Designing a minibinder against FabZ

The target is the 3-hydroxyacyl-[acyl-carrier-protein] dehydratase FabZ from Posidoniimonas.

Target sequence: MSSEEITNAIPHRPPFLLIDEVTERGENTITCTKTFSGDEFWFAGHYPDFPIMPGVLLCEGAMQAGAVMLSGMLGSETDGKVPVATRANNVQFRQMVRPGDTVEYTVELTERLADAFFMKAKVTNITAGRLACRFEFACTLAEPQ

Starting binder sequence: ETIEVTDIEMATGYAFLKLAFKEGLSPAIIDLNMELVPNDDGTYTMTIEYKALKDPDSDEWEEKTATFKIKN

Structure prediction before any mutation:
């Protein structure tokens, strides 16, 4: 998957586009990757002598991957609406993600109720070979501005 | 604590970024739960419940809530 397909699916752009590419897509799943170079602006403040990814931004990256999955899954069915993350729950942070690390976002659609979509998300630090984050979230279709 | 966005899809990322810096150099946020609810006036309210360390040297977690008003 090219970065153009990602930027066509979601409005997020650098510096706040937290996925580089889609590496795998199933019927109800998506896998995306991101390498954090260390040039990202938040590392200067988080933390000056100990740069690590803020855990909540790993969650954001996974939710961006989920939005790409839903965009591809729904196509024109959305009638111009966009998936908006409306809940995030049971967030578990494990292994740190440091400058130079590559993460893998794995998102699975577990349930759909009308315009509400429920997902499980896993963020794996594949450089370290360890789980970085796991949580559940929901998206709802909303009118764009 | 008002976040203005041109695309509502951006609201969660901006709120999470603000939360990350609000906790400063505190090492951890855990047990995070977020909800985004539309208001009658076309705005949204985002509520984030979480735990953060009371201070850098503490073993104790403090329960916290952050609330953002989202204008689209």
């Amino acid at each position: 998957m090219s970065s153009e397909e990602i930027t066509n699916a979601i409005p997020h752009r650098p510096p706040f586009l937290l996925i580089d590419e889609v590496t795998e897509r199933g019927e109800n799943t998506i896998t995306c990757t991101k390498t954090f170079s260390g040039d990202e602006f938040w590392f200067a403040g988080h933390y000056p002598d100990f740069p690590i990814m803020p855990g909540v931004l790993l969650c954001e990256g996974a939710m961006q991957a989920g939005a790409v999955m839903l965009s591809g899954m729904l196509g024109s069915e959305t009638d111009g609406k966009v998936p908006v993350a409306t809940r995030a729950n049971n967030v578990q942070f494990r292994q740190m993600v440091r400058p130079g690390d590559t993460v893998e976002y794995t998102v699975e659609l577990t349930e759909r109720l009308a315009d509400a979509f429920f997902m499980k998300a896993k963020v794996t630090n594949i450089t370290a070979g360890r789980l970085a984050c796991r949580f559940e979230f929901a998206c709802t279709l909303a009118e764009p501005q | 604590e008002t976040i203005e966005v041109t695309d509502i899809e951006m609201a969660t990322g901006y709120a999470f970024l603000k939360l990350a810096f609000k906790e400063g150099l505190s090492p951890a946020i855990i047990d995070l739960n977020m909800e985004l609810v539309p208001n009658d006036d076309g705005t949204y309210t985002m509520t984030i419940e979480y735990k953060a360390l009371k201070d850098p040297d503490s073993d104790e977690w403090e329960e916290k809530t952050a609330t953002f008003k989202i204008k689209n």

All structures and binding effects described here are computed, and none has been measured.

What does I30K do, at a binder strand position where isoleucine has no steady contact with the target? The variant is predicted to bind more tightly and becomes the template, the best design so far, on which the next round builds. Lys30 only grazes target Val91 and Gln92, but binder Leu32 gains a backbone hydrogen bond with Val91. The benefit may therefore come from better pairing between the two proteins' strands.

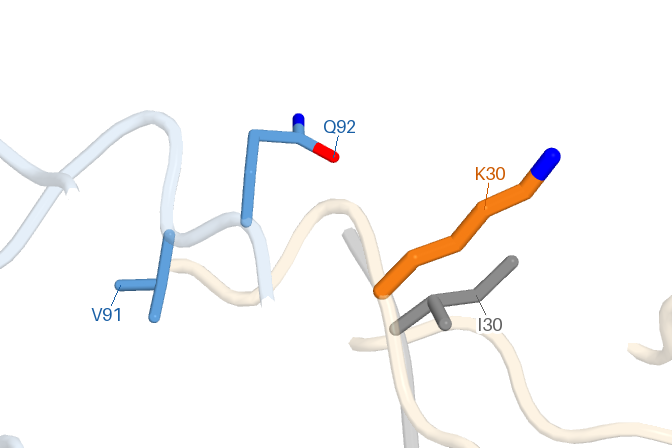
I30K beside target Val91 and Gln92, with the old side chain gray, the new one orange and target residues blue. In every panel, a dashed line is a polar contact in that particular model; the text follows the consensus of the predictions, so the two can differ.

How do D7E, I8L, E9Q and L25Y fare together? Binder Asp7 brushes target Pro11, Ile8 rests on Val84, Glu9 lies against Pro11 and Val82, and Leu25 skims Tyr47. The modelled interface improves, and all four changes enter the template. The longer Glu7 settles against Pro11, while Leu8 and Gln9 keep their predecessors' partners. The backbones of Gln9 and Tyr25 hydrogen-bond to target His12 and Tyr47, respectively. Some contacts elsewhere are lost, and no single change can be credited.

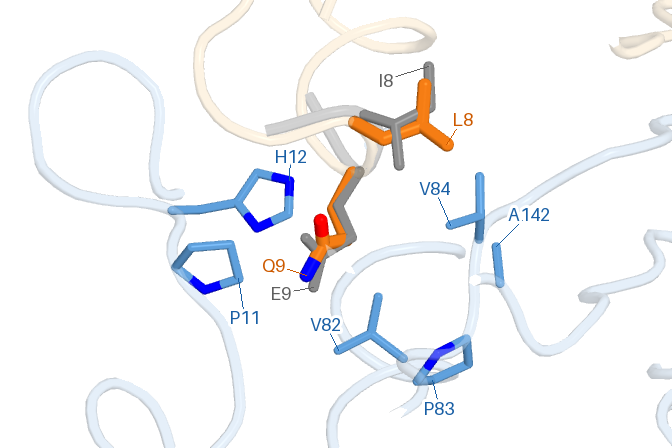
E9Q and I8L with target Pro11, His12, Val82 and Val84.

What happens with F21Q, which replaces a ring on the binder's helix that lies against target Trp42, Gly45 and His46? The prediction is about level, so the template stays. Gln21 makes no lasting contact, although binder Tyr25 now leans on His46. That may compensate, or the ring may contribute less than its contacts suggest.

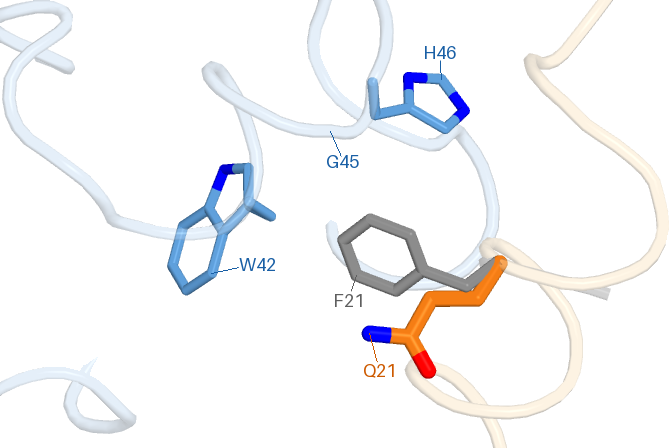
F21Q with target Trp42, Gly45 and His46.

What follows from E7Y, L8M and N33P? In the template, Glu7 meets target Pro11, Leu8 meets Val84, and Asn33 hydrogen-bonds to Asn89. The variant comes out far behind in the prediction and is dropped. It has no reliable placement on the target, so its contacts cannot be read. Proline lacks a backbone NH and could disturb the binder's strand, but the other changes may share responsibility.

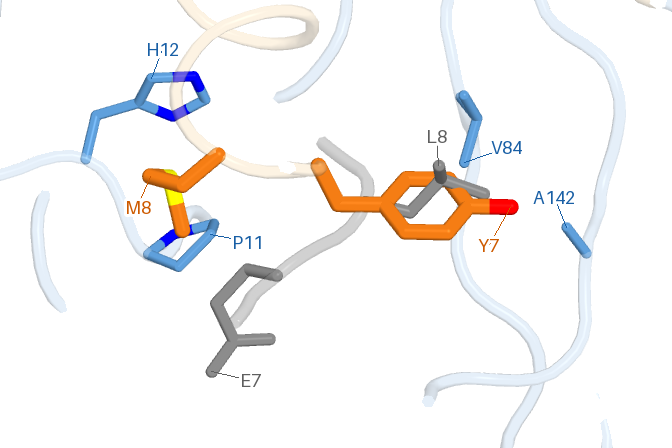
E7Y and L8M, laid onto the earlier design's pose, near target Pro11, His12 and Val84.

Does E35Y matter, given that binder Glu35 only brushes target Thr86 and Arg87? The score hardly moves, and the change is not kept. Tyr35 lies along Arg87 and hydrogen-bonds to Asn89. These added contacts bring no evident gain, perhaps because the position is exposed and water competes for them.

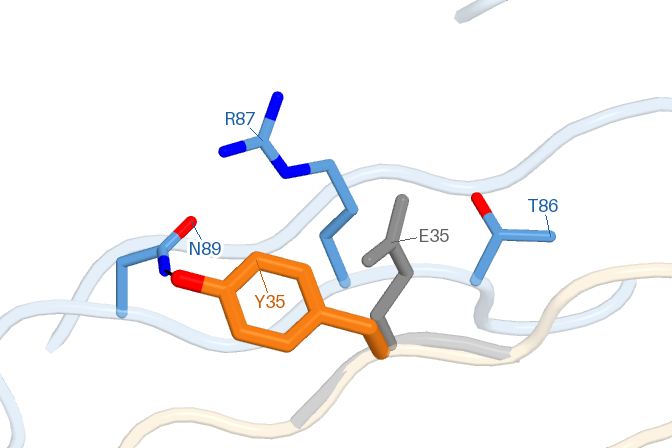
E35Y with target Thr86, Arg87 and Asn89.

How does the binder's strand respond to M34F and L36S? Met34 lies across target Thr86, Arg87 and Ala88, Leu36 touches Thr86, and their backbones pair with Ala88 and Thr86, respectively. This design is predicted to bind more weakly and is set aside. Both positions retain their contacts, and Phe34 also reaches target Met63 and Ala85, but binder Gly24 and Tyr25 lose their backbone hydrogen bonds to Tyr47. The rigid ring may shift the binder, or the small serine may support the strand less well.

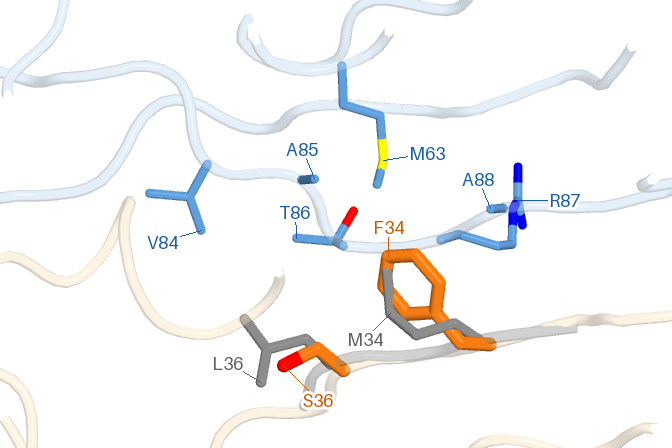
M34F and L36S with target Met63 and the stretch from Val84 to Ala88.

What about S26E, in a binder loop where serine sits against target Pro54? Predicted binding is essentially unchanged, and the template stands. Glu26 gives up Pro54 and hydrogen-bonds to target Tyr47 through its backbone, an exchange that makes no apparent use of the new charge.

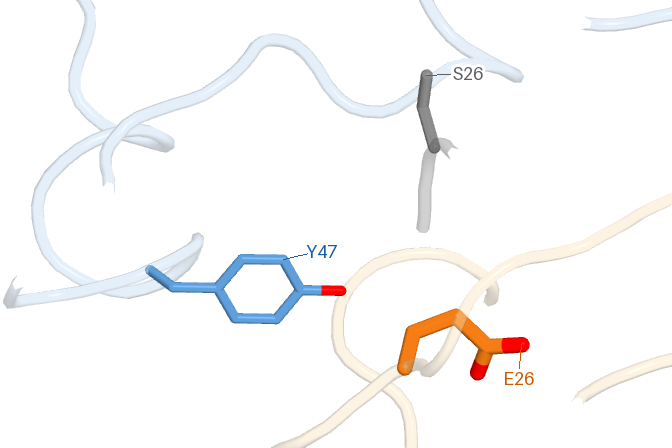
S26E near target Tyr47, with the old binder laid onto the new pose.

Where do L8E, Y14G, G24S and L32R lead? Binder Leu8, Tyr14 and Leu32 rest against target Val84, Phe16 and Val91, respectively, and the Gly24 backbone bonds to Tyr47. The modelled interface deteriorates sharply, and the set is discarded. No dependable bound arrangement emerges. Charges facing nonpolar valines are plausible causes, as is a flexible glycine within the helix, but this round cannot separate them.

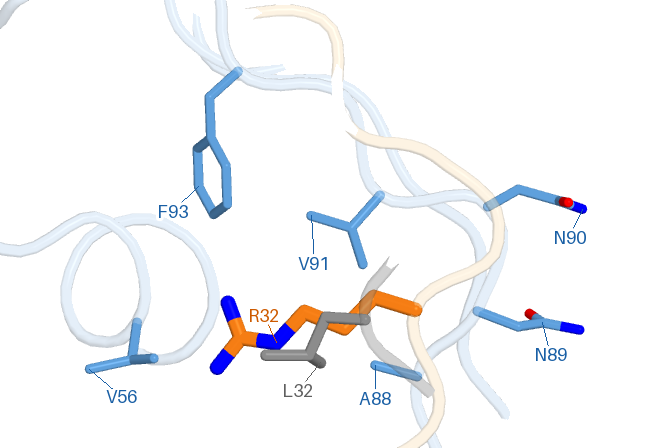
L32R among target Val56, Ala88, Val91 and Phe93.

What does L32A do alone, shortening the binder side chain that covers target Val91? It is inferior by the score, so leucine stays. Ala32 still touches Val91, and neighboring strand residues gain contacts, but the bonds from binder Gly24 and Tyr25 to target Tyr47 disappear. A methyl group probably fills this nonpolar space less well than leucine, so an unchanged partner need not mean an equally good fit.

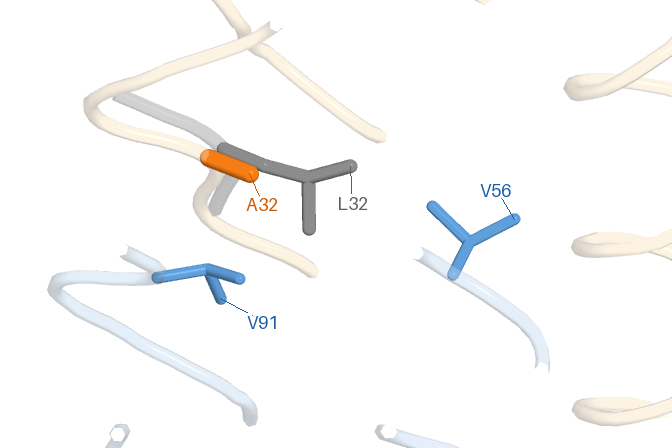
L32A with target Val56 and Val91.

How do T6I, L17F and M34D work out? Binder Thr6 grazes target Gln145, Leu17 nestles against Phe41, and Met34 spans Thr86 through Ala88. The variant is predicted to bind much more weakly and goes no further. Its position on the target is too uncertain to interpret. Burying aspartate in methionine's place could be costly, and Phe17 could crowd its neighbors, though neither is tested alone.

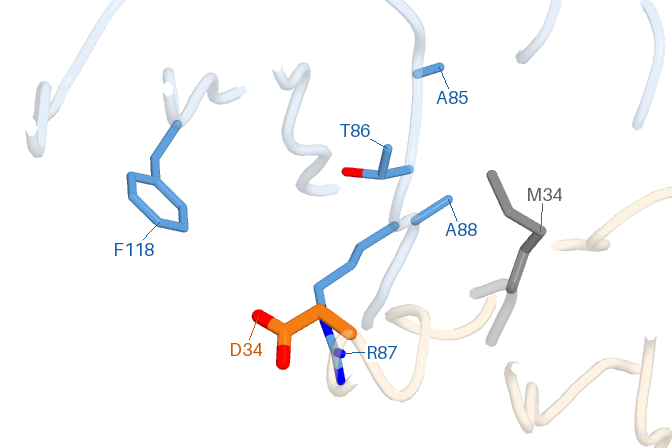
M34D, laid onto the earlier design's pose, beside target Ala85 through Ala88 and Phe118.

What is the effect of E7A with M10W, where binder Glu7 contacts target Pro11 and Met10 contacts His12 and Phe16? The pair comes out behind in the prediction and is not adopted. Ala7 loses hold of Pro11, Trp10 keeps methionine's partners, and binder Thr12 gains target Met63. Either the lost contact or an awkward fit of the bulky tryptophan could account for the decline.

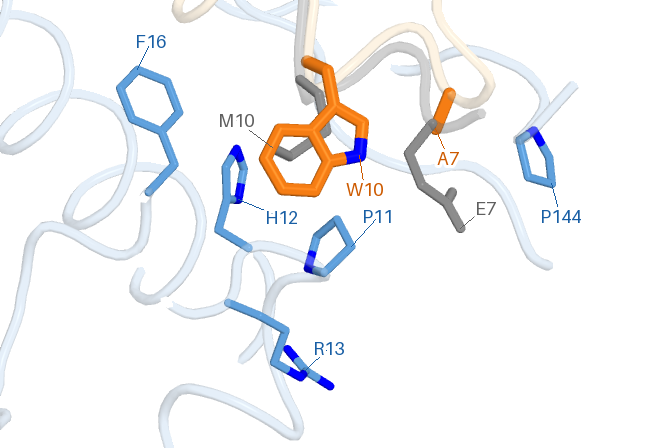
M10W and E7A with target Pro11, His12 and Phe16.

How do Y25I and S26N affect the binder loop, where the Tyr25 backbone bonds to target Tyr47 and Ser26 touches Pro54? The score is about the same, leaving the template in place. Both new residues only skim Tyr47, while binder Leu17 picks up target Leu57. The loop seems able to trade contacts at little cost.

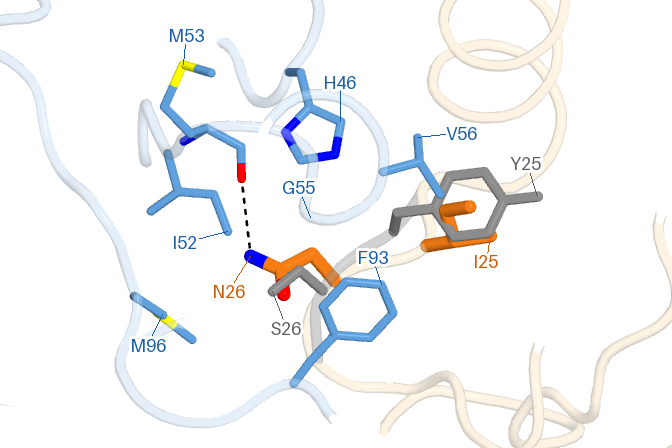
S26N and Y25I near target His46, Ile52, Val56 and Met96.

What comes of E7P, Y25W and E35L? Binder Glu7 meets target Pro11, Tyr25 bonds to Tyr47 through its backbone, and Glu35 lightly touches Thr86 and Arg87. The prediction shows little difference, and none is retained. Pro7 preserves the Pro11 contact, Trp25 keeps the bond and leans on Tyr47, and Leu35 lies against Arg87. These positions appear to accept quite different side chains.

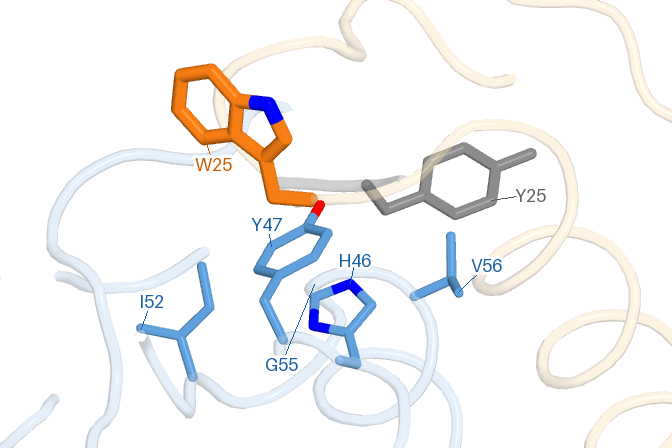
Y25W with target His46, Tyr47 and Ile52.

What do I29M and P56I bring, when binder Ile29 rests on target Phe93 and Pro56 has no regular target contact? The design is superior by the score and becomes the template. Met29 stays on Phe93, and Ile56 remains out of contact. Binder Asp31 and Leu32 gain backbone bonds with target Val91, while Gly24 and Tyr25 lose theirs to Tyr47. Flexible methionine may let the strands align more closely, although an indirect effect of Ile56 is also possible.

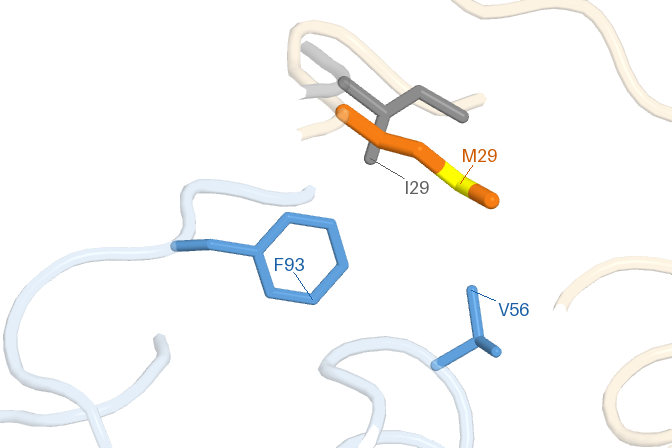
I29M with target Val56 and Phe93.

How does this template take T6E, Y14K and S26N? Binder Thr6 brushes target Gln145, Tyr14 lies against Phe16, and the Ser26 backbone now bonds to Tyr47. The result is predicted to bind more tightly, and all three changes are carried forward. Glu6 has no steady partner, Lys14 only grazes target Phe16, and Asn26 keeps the bond. Binder Met10 gains contact with target Phe16, and Leu17 with Trp42. The helix may sit better, but the changed residues' own contacts do not explain the gain.

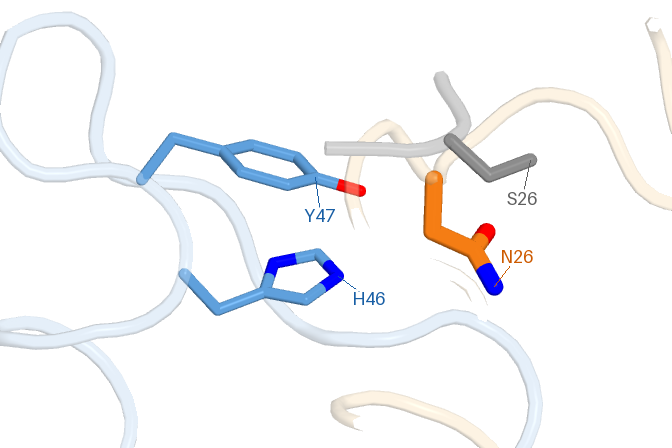
S26N with target His46 and Tyr47.

What results from Q9M, M10E, F16L and E35D? Binder Gln9 touches target Pro11 and Val82 and bonds to His12, while Met10 covers His12 and Phe16. The binder's own Phe16 sits among target Val56, Cys59, Glu60 and Met63, and Glu35 lies along Arg87. The variant falls far behind in the prediction and is rejected. Met9 broadens its contacts, but Glu10 hardly reaches His12, Leu16 loses Cys59 and Met63, and Asp35 loosens from Arg87. Lost nonpolar packing along the helix is a likely cause, though no change is isolated.

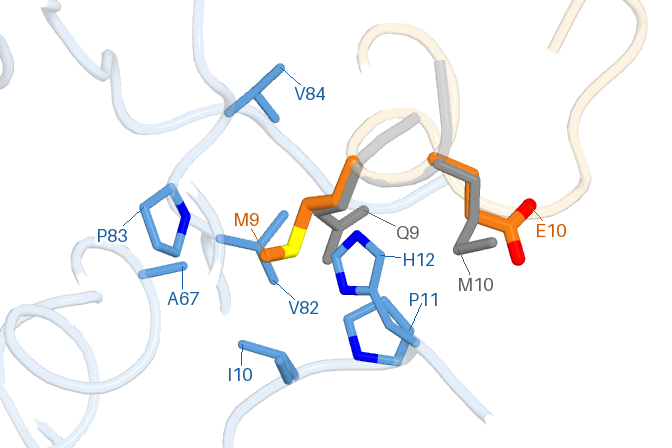
Q9M and M10E with target Ile10, Pro11, His12, Val82 and Pro83.

What difference do M10L, T12V and D55N make? Binder Met10 contacts target His12 and Phe16, Thr12 hydrogen-bonds to Glu60, and Asp55 has no steady partner. The modelled interface holds about even, so the template remains. Leu10 touches Pro11 and His12, Val12 loses the hydrogen bond and just grazes its surroundings, and Asn55 stays out of contact. Leucine seems an adequate substitute, and the threonine bond looks dispensable in this combination.

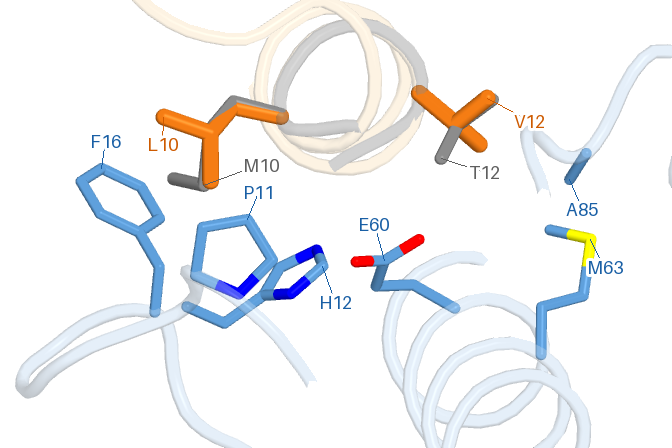
M10L and T12V with target Pro11, His12, Phe16, Glu60 and Met63.

How do L19M, F21W, P27I and D31A fare? Binder Leu19 skims target Val56, Phe21 lies against Trp42 and Gly45, and Pro27 rests on Met96. Asp31 pairs with the Val91 backbone and hydrogen-bonds to Gln92. The modelled interface deteriorates greatly, and the template is retained. Trp21 keeps its partners, but Met19 and Ile27 lose touch with the target, and Ala31 keeps only the Val91 bond. Binder Phe16 also loses target Cys59, and Asn33 its bond to Asn90. Losing proline's rigidity or aspartate's hydrogen bonds could contribute.

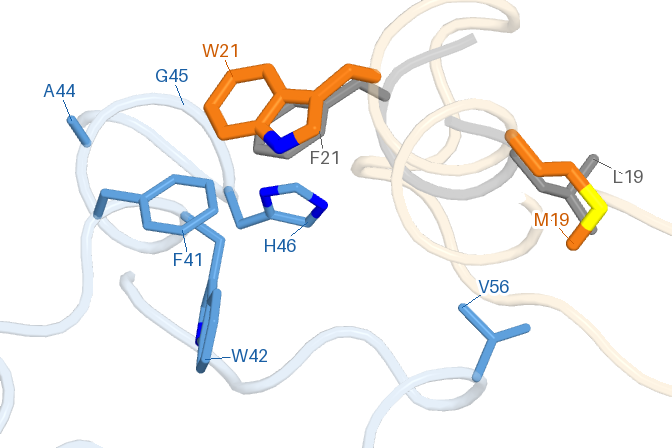
F21W and L19M with target Phe41, Trp42, Gly45 and Val56.

The best design overall carries T6E, D7E, I8L, E9Q, Y14K, L25Y, S26N, I29M, I30K and P56I. It comes out far ahead of the start in the prediction, with a confidently modelled interface.

Final binder sequence: ETIEVEELQMATGKAFLKLAFKEGYNPAMKDLNMELVPNDDGTYTMTIEYKALKDIDSDEWEEKTATFKIKN

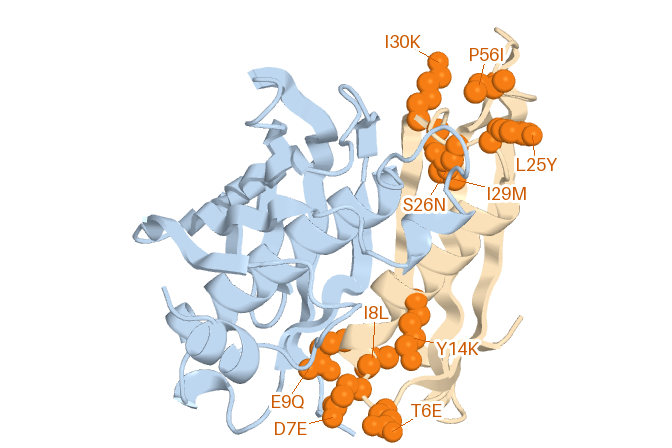
The whole final complex, with the target pale blue, the binder pale orange and side chains that differ from the start as orange spheres.

The predictions favor a binder that sets a largely nonpolar helix face against FabZ and pairs a strand with it. On the helix, the favored pattern has Leu8 against target Val84, Gln9 by Pro11 and Val82, methionine or leucine at position 10 by His12, Phe16 among Val56, Cys59 and Met63, and Leu17 against Phe41, Trp42 and Leu57. Support for these choices comes from contacts and grouped changes.

On the strand, the predictions favor backbone hydrogen bonds from binder positions 31, 32, 34 and 36 to the target stretch from Thr86 to Val91. Leucine is preferred to alanine at position 32, and Lys30 is the only individually demonstrated gain. The best design also places Pro27 on target Met96, Met29 on Phe93, Asp31 by Gln92 and Met34 across Thr86 through Ala88.

Binder positions 21, 25, 26 and 35 look tolerant, and extra contacts at 25 and 35 earn no predicted advantage. The predictions argue for avoiding charges at positions 8, 10, 32 and 34, proline at 33, smaller side chains at 16 and 36, and bulky rings at 10, 17 and 34, with the caution that each of these was tried only alongside other changes.